Engineer: The target is a GAF domain-containing protein from Streptomyces: MPTFNPASGLHDTPEDPDLARRKELLPHLGLADGPVPQFDALARSLATAASELVGHQHLGTMVNIIQDDQHFVGLCLPAPTGGASQADTPATTSMRRMPLSEGWCVHTLHRRRALPLDDVHAMPRWSGNGAISRLRVQSYLGVPLIHRSTGVALGTICAISTVQNTWGRAGVELIKKFGEQGLDLIDHIAAEHQQTQRHVPEHPTPAGIPAPAADQRHAIGTNY

The starting binder is a 124-residue nanobody, numbered sequentially along its chain: QVQLVESVGGLVQPGDSLRLSCAASGPTSYVRATAWFRQVPGKEREFVSHISWGGNTGYADSVEGRFTISRDSAKRTVYLQMNTLAPEDTAAYYCAAANMFARNLRDPEEYDSWGQGTLVTVSS

This is the structural model for those sequences.
Amino acid sequence: MPTFNPASGLHDTPEDPDLARRKELLPHLGLADGPVPQFDALARSLATAASELVGHQHLGTMVNIIQDDQHFVGLCLPAPTGGASQADTPATTSMRRMPLSEGWCVHTLHRRRALPLDDVHAMPRWSGNGAISRLRVQSYLGVPLIHRSTGVALGTICAISTVQNTWGRAGVELIKKFGEQGLDLIDHIAAEHQQTQRHVPEHPTPAGIPAPAADQRHAIGTNY
Amino acid sequence: QVQLVESVGGLVQPGDSLRLSCAASGPTSYVRATAWFRQVPGKEREFVSHISWGGNTGYADSVEGRFTISRDSAKRTVYLQMNTLAPEDTAAYYCAAANMFARNLRDPEEYDSWGQGTLVTVSS
């Protein structure tokens, strides 16, 4: 399937064969809701390690859960300069959402393997992307988050930069390491979520018939 | 693209005040900062002030203490209150917006969207 339409200059979003399974699975993992502080911390750790690797700090990093749009459940923006302070840039709810037509994470998800793009202009299949013009992105490094027990692709962990980079083998190994840490965190969140969804009947009836199931709590927002 | 529309500027006397506004429309969800720049014909654009999404502000030395940038998020509008105006403040004033991955908020090359500019003249 082509990822770029030469006639229009726009890239096509790839097929997503796991989408229906992912939508069904995500609520059971406790990942149906908003951002998780631990994913923001993971994004910050990636930003630090990747900045050391490439020798500059022009990096944004994300943990991205993909459904009908891209949801950055973890997000670290580049540190500002020129008189702005570090405390100045908490991500807003709107900054955490992006249409599927922008960026390269949908391609990383479709490939089911790491995608290093040193220069997003180097090949036509990558260059017809709104993230280039709208966000000034010039390089990308991503890895898919393939759920360990089901094989369902859940999303990605990625770094983007407003400058070109040579990611190399070291970059691919770095993003794969963070992919494993992301899956560890997903497993932890899922385990905590499933514990909070349990309901225990209060008392047996005199005839021994269990009481009807009580209301399930909507235990959303586990932050681990 | 984010669209930015500045208010009408004006002709004022030294010592006067003037308030500029910059109304934003379109896909503003990724804007990290809004800034004012100014330009005298024949010179490069000069940073005046910025306000980031988190509310932090910055000012050029030449205007600090006299100018105040503020934001009304409900109206998607940024304001520049210019007090104690002097002939040296005469310029075309431009509103600009930078996306969420911008770093140097004083650098005009980091800004993706620009208004058409509005003229402020302070008589000598």

What does the site look like?

Analyst: Target L77, P78, M95, M98, L135 and I160 offer nonpolar surface, with polar Q57, H58 and T81 and positively charged R134 and R136 also within reach. Every structure and binding outcome here is a computational estimate, and none has been measured.

Engineer: The starting design is the current lead. Does a trial with H to K at position 50, E to F at 110 and D to Y at 112 damage the interface?

Analyst: Yes, predicted binding suffers greatly. Binder H50 normally rests against target A84, while D112 forms a salt bridge with target R136, which E110 only grazes. Tyrosine cannot keep that charge pairing, but the variant has no reliable pose, so the cause stays open.

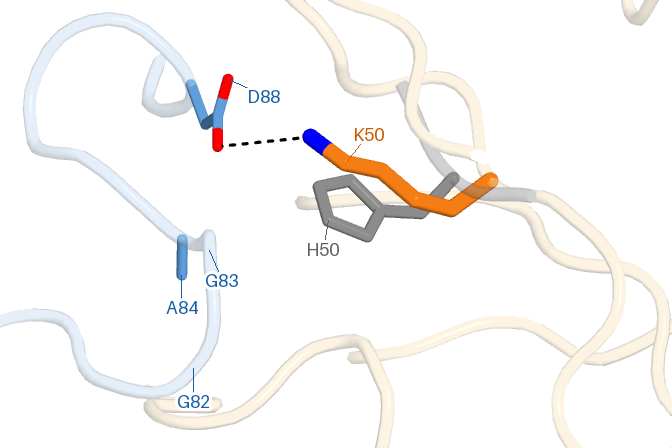
H to K at 50 near target A84 and D88, with the old side chain gray, the new one orange and the target blue. Throughout, dashed lines are the polar contacts of just the one model drawn; a bond that most other predictions lack is treated as absent in the text.

Engineer: Assess whether R to I at position 32 and S to D at 52 harm binding.

Analyst: They do; modelled binding falls sharply, with no dependable pose. In CDR1, R32 lies against target L77 and P80 and hydrogen-bonds to the P78 backbone, which isoleucine's side chain cannot do. In CDR2, S52 hydrogen-bonds to target D88, which an aspartate might repel.

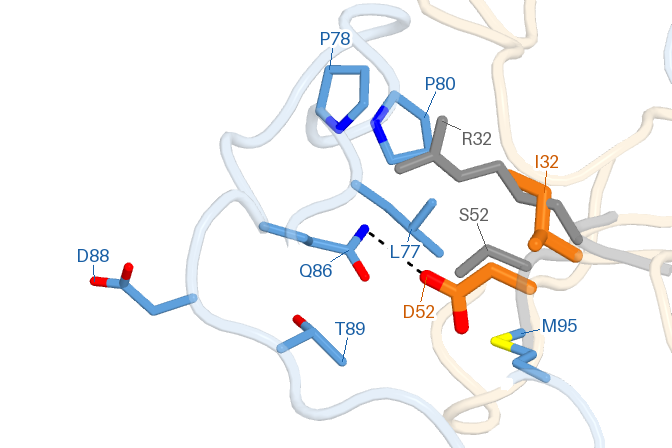
R to I at 32 and S to D at 52, with target L77, P78, P80 and D88.

Engineer: Does V to Y at position 31 with R to S at 103 lose or gain affinity?

Analyst: It loses much of its predicted affinity and cannot be placed with confidence. Binder V31 only brushes target M95, but R103 in CDR3 touches target H58 and P78 and hydrogen-bonds to Q57 and the backbones of A79 and T81. Serine is probably too short for that network, though the bulky tyrosine could also interfere.

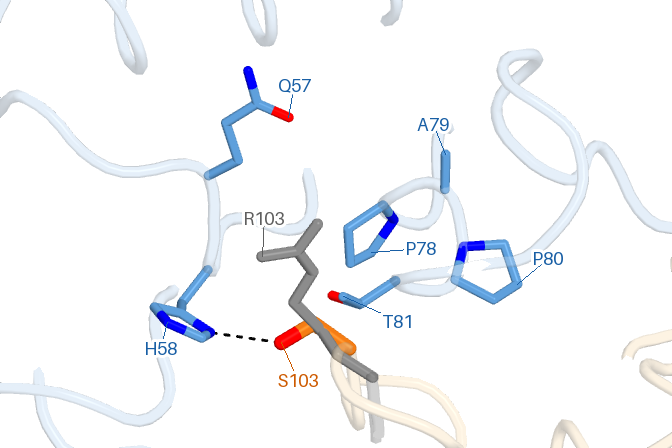
R to S at 103, with target Q57, H58, P78, A79 and T81.

Engineer: Characterise Y to F at position 30 with F to L at 101.

Analyst: Improved predicted binding, so both edits enter the current lead. Binder Y30 hydrogen-bonds to the target's R97 backbone and touches M98, R134 and L135; F30, without the hydroxyl, lies against R97 and M98. At 101, leucine keeps target P78, L135 and I160, trading G60 and L77 for T162. It may fit this nonpolar patch better, but contacts also disappear elsewhere, so they don't clearly explain the gain.

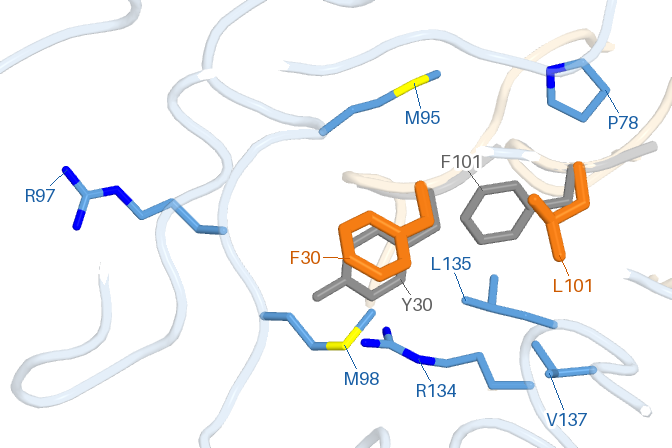
Y to F at 30 and F to L at 101, with target P78, R97, M98 and L135.

Engineer: Label R to K at position 103, N to D at 104 and D to A at 112 as gain, loss or neutral.

Analyst: Neutral in the prediction, and the current lead stays. Binder K103 gives up target Q57, P78 and A79 but hydrogen-bonds to H58 and T81. Position 104 remains peripheral. A112 loses the salt bridge to target R136, suggesting it is dispensable here, although new contacts, including binder S29 bonding to target R134, may compensate.

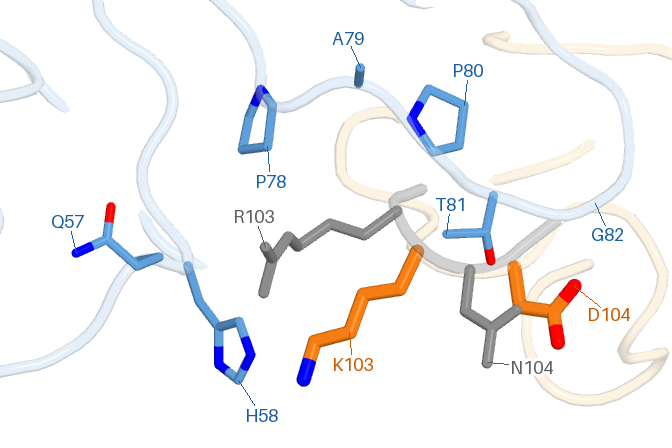
R to K at 103 and N to D at 104, with target Q57, H58, T81 and G82.

Engineer: Do R to T at position 32, M to V at 100 and R to K at 103 damage the interface?

Analyst: Yes, computed binding suffers badly, and no trustworthy pose emerges. Since K103 is tolerated in the previous trial, suspicion falls on the shorter replacements: threonine may not reach the target's P78 backbone, and valine may miss M100's contacts with target L77 and L135.

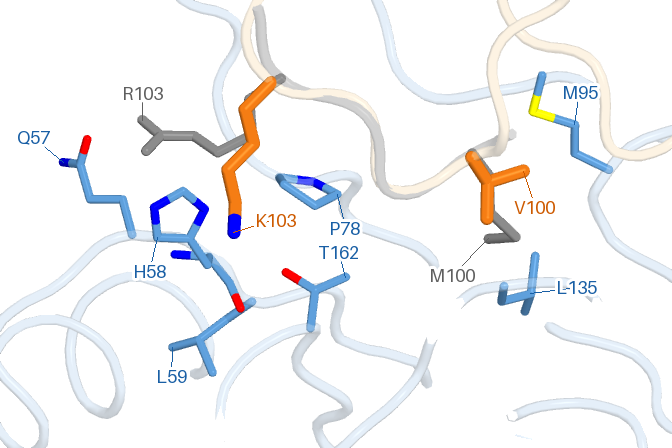
R to K at 103 and M to V at 100, overlaid on the earlier design's pose, with target Q57, H58, M95 and L135.

Engineer: Assess whether R to Y at position 32, S to N at 52 and L to F at 101 hurt binding.

Analyst: They do; expected binding drops steeply, leaving the pose uncertain. F101 already fits in the starting design, so the likelier problem is disturbing binder R32's bond to target P78 or binder S52's bond to target D88.

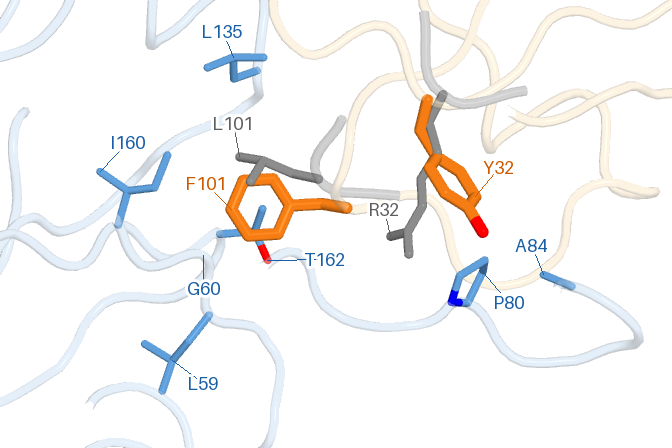
L to F at 101 and R to Y at 32, with target G60, P80, L135 and I160.

Engineer: Is affinity lost or gained with F to I at position 30, L to P at 101 and D to E at 112?

Analyst: Predicted affinity falls a long way, with no credible placement. Isoleucine removes the ring lying on target R97 and M98, and proline restricts CDR3 where leucine meets target L135 and I160. Either could matter; E112 at least retains the charge that pairs with target R136.

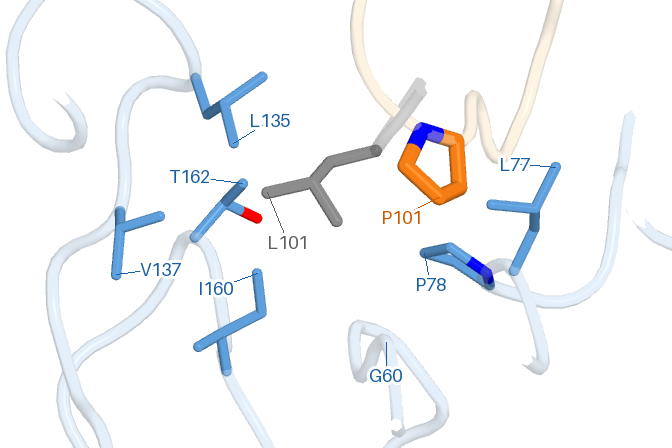
L to P at 101, overlaid on the earlier design's pose, with target P78, L135, I160 and T162.

Engineer: Characterise N to Q at position 56 with R to E at 103.

Analyst: Impaired binding in the model. Binder Q56 touches target D88 but loses asparagine's hydrogen bond. E103 bonds to target H58 and keeps the backbone link to T81, yet loses Q57 and A79. Glutamate's side chain cannot donate hydrogen bonds as arginine's does, which may contribute. New CDR2 bonds to target D88 and A91 don't make up the difference.

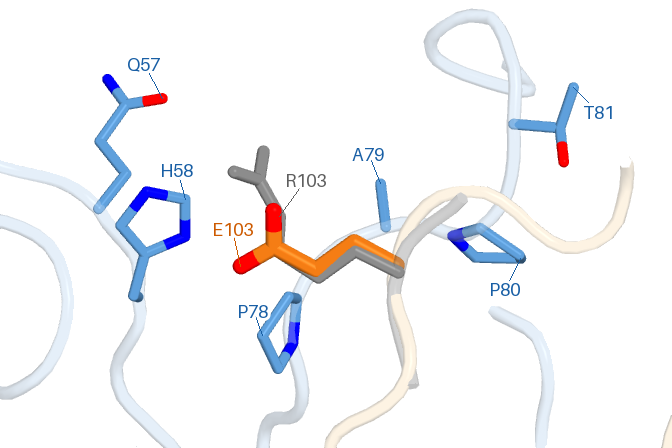
R to E at 103, with target Q57, H58, A79 and T81.

Engineer: How would you label R to S at position 103, Y to E at 111 and D to E at 112?

Analyst: A large predicted loss, without a reliable pose. Binder Y111 only skims target R136, and E112 conserves the charge beside it. Serine at 103 now appears in two poor variants with different companions, which points toward its short reach.

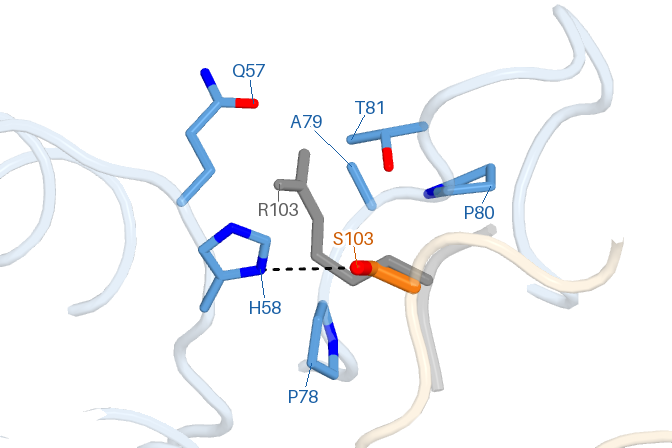
R to S at 103, with target Q57, H58, P78 and T81.

Engineer: Would S to L at position 29, R to G at 103 and N to D at 104 damage the interface?

Analyst: Yes, binding likely suffers severely, and the pose is unresolved. Binder S29 makes only glancing contact with target S94 and M95, and D104 is tolerated earlier. Glycine removes all of R103's side-chain contacts and may loosen CDR3, making it the main suspect, though L29 isn't cleared.

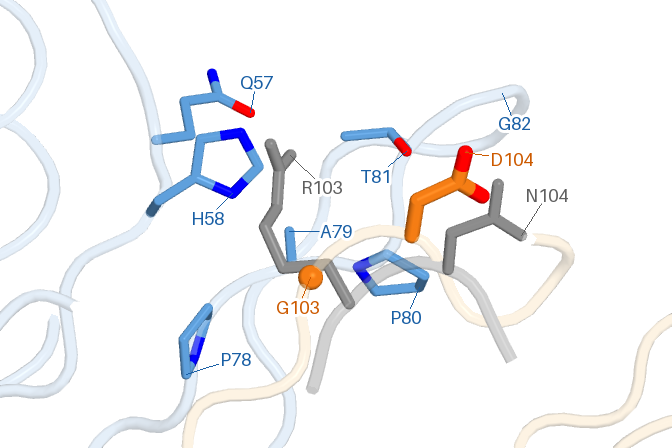
R to G at 103 and N to D at 104, with target Q57, H58, T81 and G82.

Engineer: Assess whether R to I at position 32 and T to Q at 57 weaken binding.

Analyst: They do; predicted binding declines. Binder I32 loses target L77 and the P78 backbone bond, merely brushing T89, and binder S52's bond to target D88 also goes. Binder position 57 has no consistent contact either way, so losing the arginine is the likelier cause.

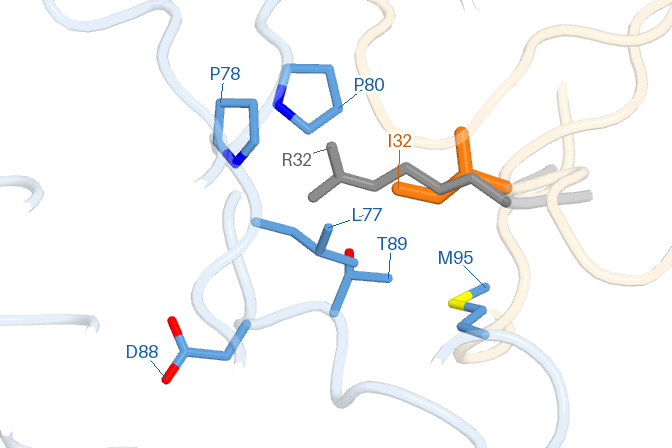
R to I at 32, with target L77, P78, D88 and T89.

Engineer: Does R to N at position 32 with L to I at 101 lose or gain affinity?

Analyst: Computed affinity drops heavily, and no convincing pose remains. Asparagine can donate a hydrogen bond but may be too short to reach target P78. Isoleucine branches closer to the backbone than leucine and may sit differently against target L135 and I160.

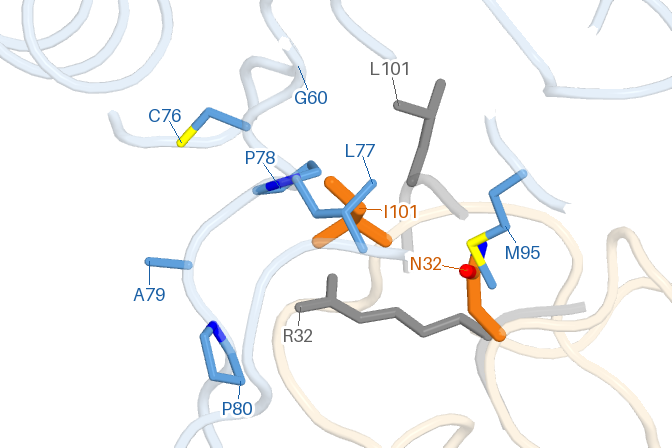
L to I at 101 and R to N at 32, overlaid on the earlier design's pose, with target G60, L77, P78 and P80.

Engineer: Characterise S to Q at position 29, N to E at 104 and E to G at 110.

Analyst: Better predicted binding, and all three join the current lead. The longer Q29 settles against target S94, which serine only grazes. Binder E104 lightly touches target T81, and G110 just reaches target R136. Binder M100 and L105 also gain contact with target M95 and P80, respectively. A snugger fit may explain it, but no edit is isolated.

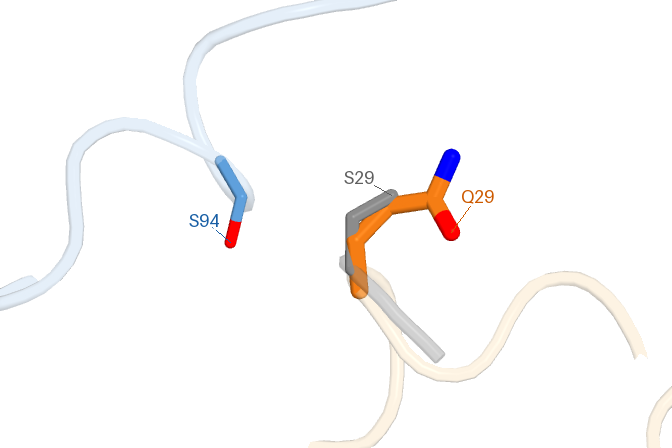
S to Q at 29, with target S94.

Engineer: Label P to D at position 27 with G to D at 54.

Analyst: A predicted gain, so both carry forward. Binder P27 simply touches target R134, whereas D27 adds a salt bridge. D54 rests against target T89, where glycine has no lasting contact. Binder Q29 also gains hydrogen bonds with target S94 and the R97 backbone, and F30 reaches target M95. The charge pairing plausibly helps, though the two edits can't be separated.

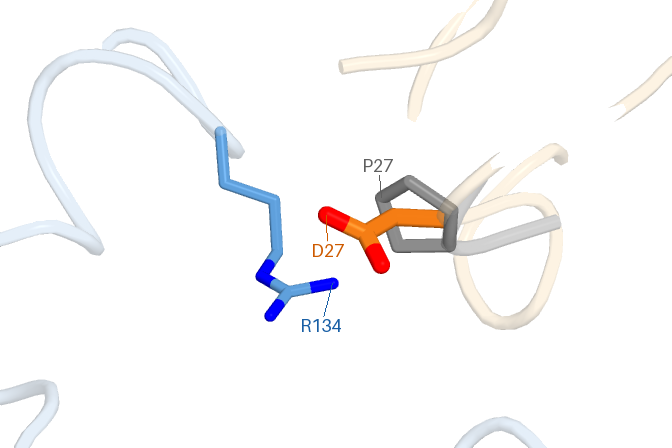
P to D at 27, with target R134.

Engineer: Which design comes out best overall?

Analyst: That last one, carrying D27, Q29, F30, D54, L101, E104 and G110. Its predicted binding is far better than the starting design's, with moderate confidence in the interface. Its sequence is: QVQLVESVGGLVQPGDSLRLSCAASGDTQFVRATAWFRQVPGKEREFVSHISWDGNTGYADSVEGRFTISRDSAKRTVYLQMNTLAPEDTAAYYCAAANMLARELRDPEGYDSWGQGTLVTVSS

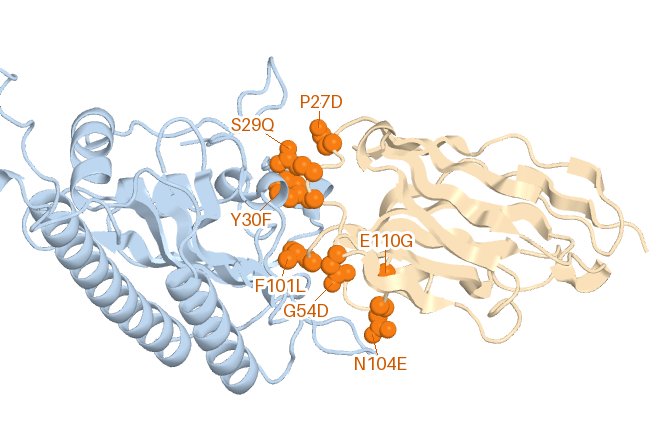
The whole final complex, with the target pale blue, the binder pale orange and side chains that differ from the start as orange spheres.

Engineer: What does this target want from a binder?

Analyst: The predictions favor a nonpolar core: binder F30, W53, M100 and L101 covering target L77, P78, M95, M98, L135 and I160. They favor long hydrogen-bond donors alongside it, with R32 reaching the target's P78 backbone and R103 engaging Q57, A79 and T81; lysine at 103 is tolerated in one combination. At the edges, the best design places an acid at 27 against target R134, and polar side chains at 29, 54 and 104 against target S94, T89 and T81.

They argue against replacing R32, since every variant doing so fares worse, and against serine, glycine or glutamate at 103. More tentatively, they discourage valine at 100, isoleucine at 30, and proline or isoleucine at 101. Every trial combines edits, so each preference remains an inference.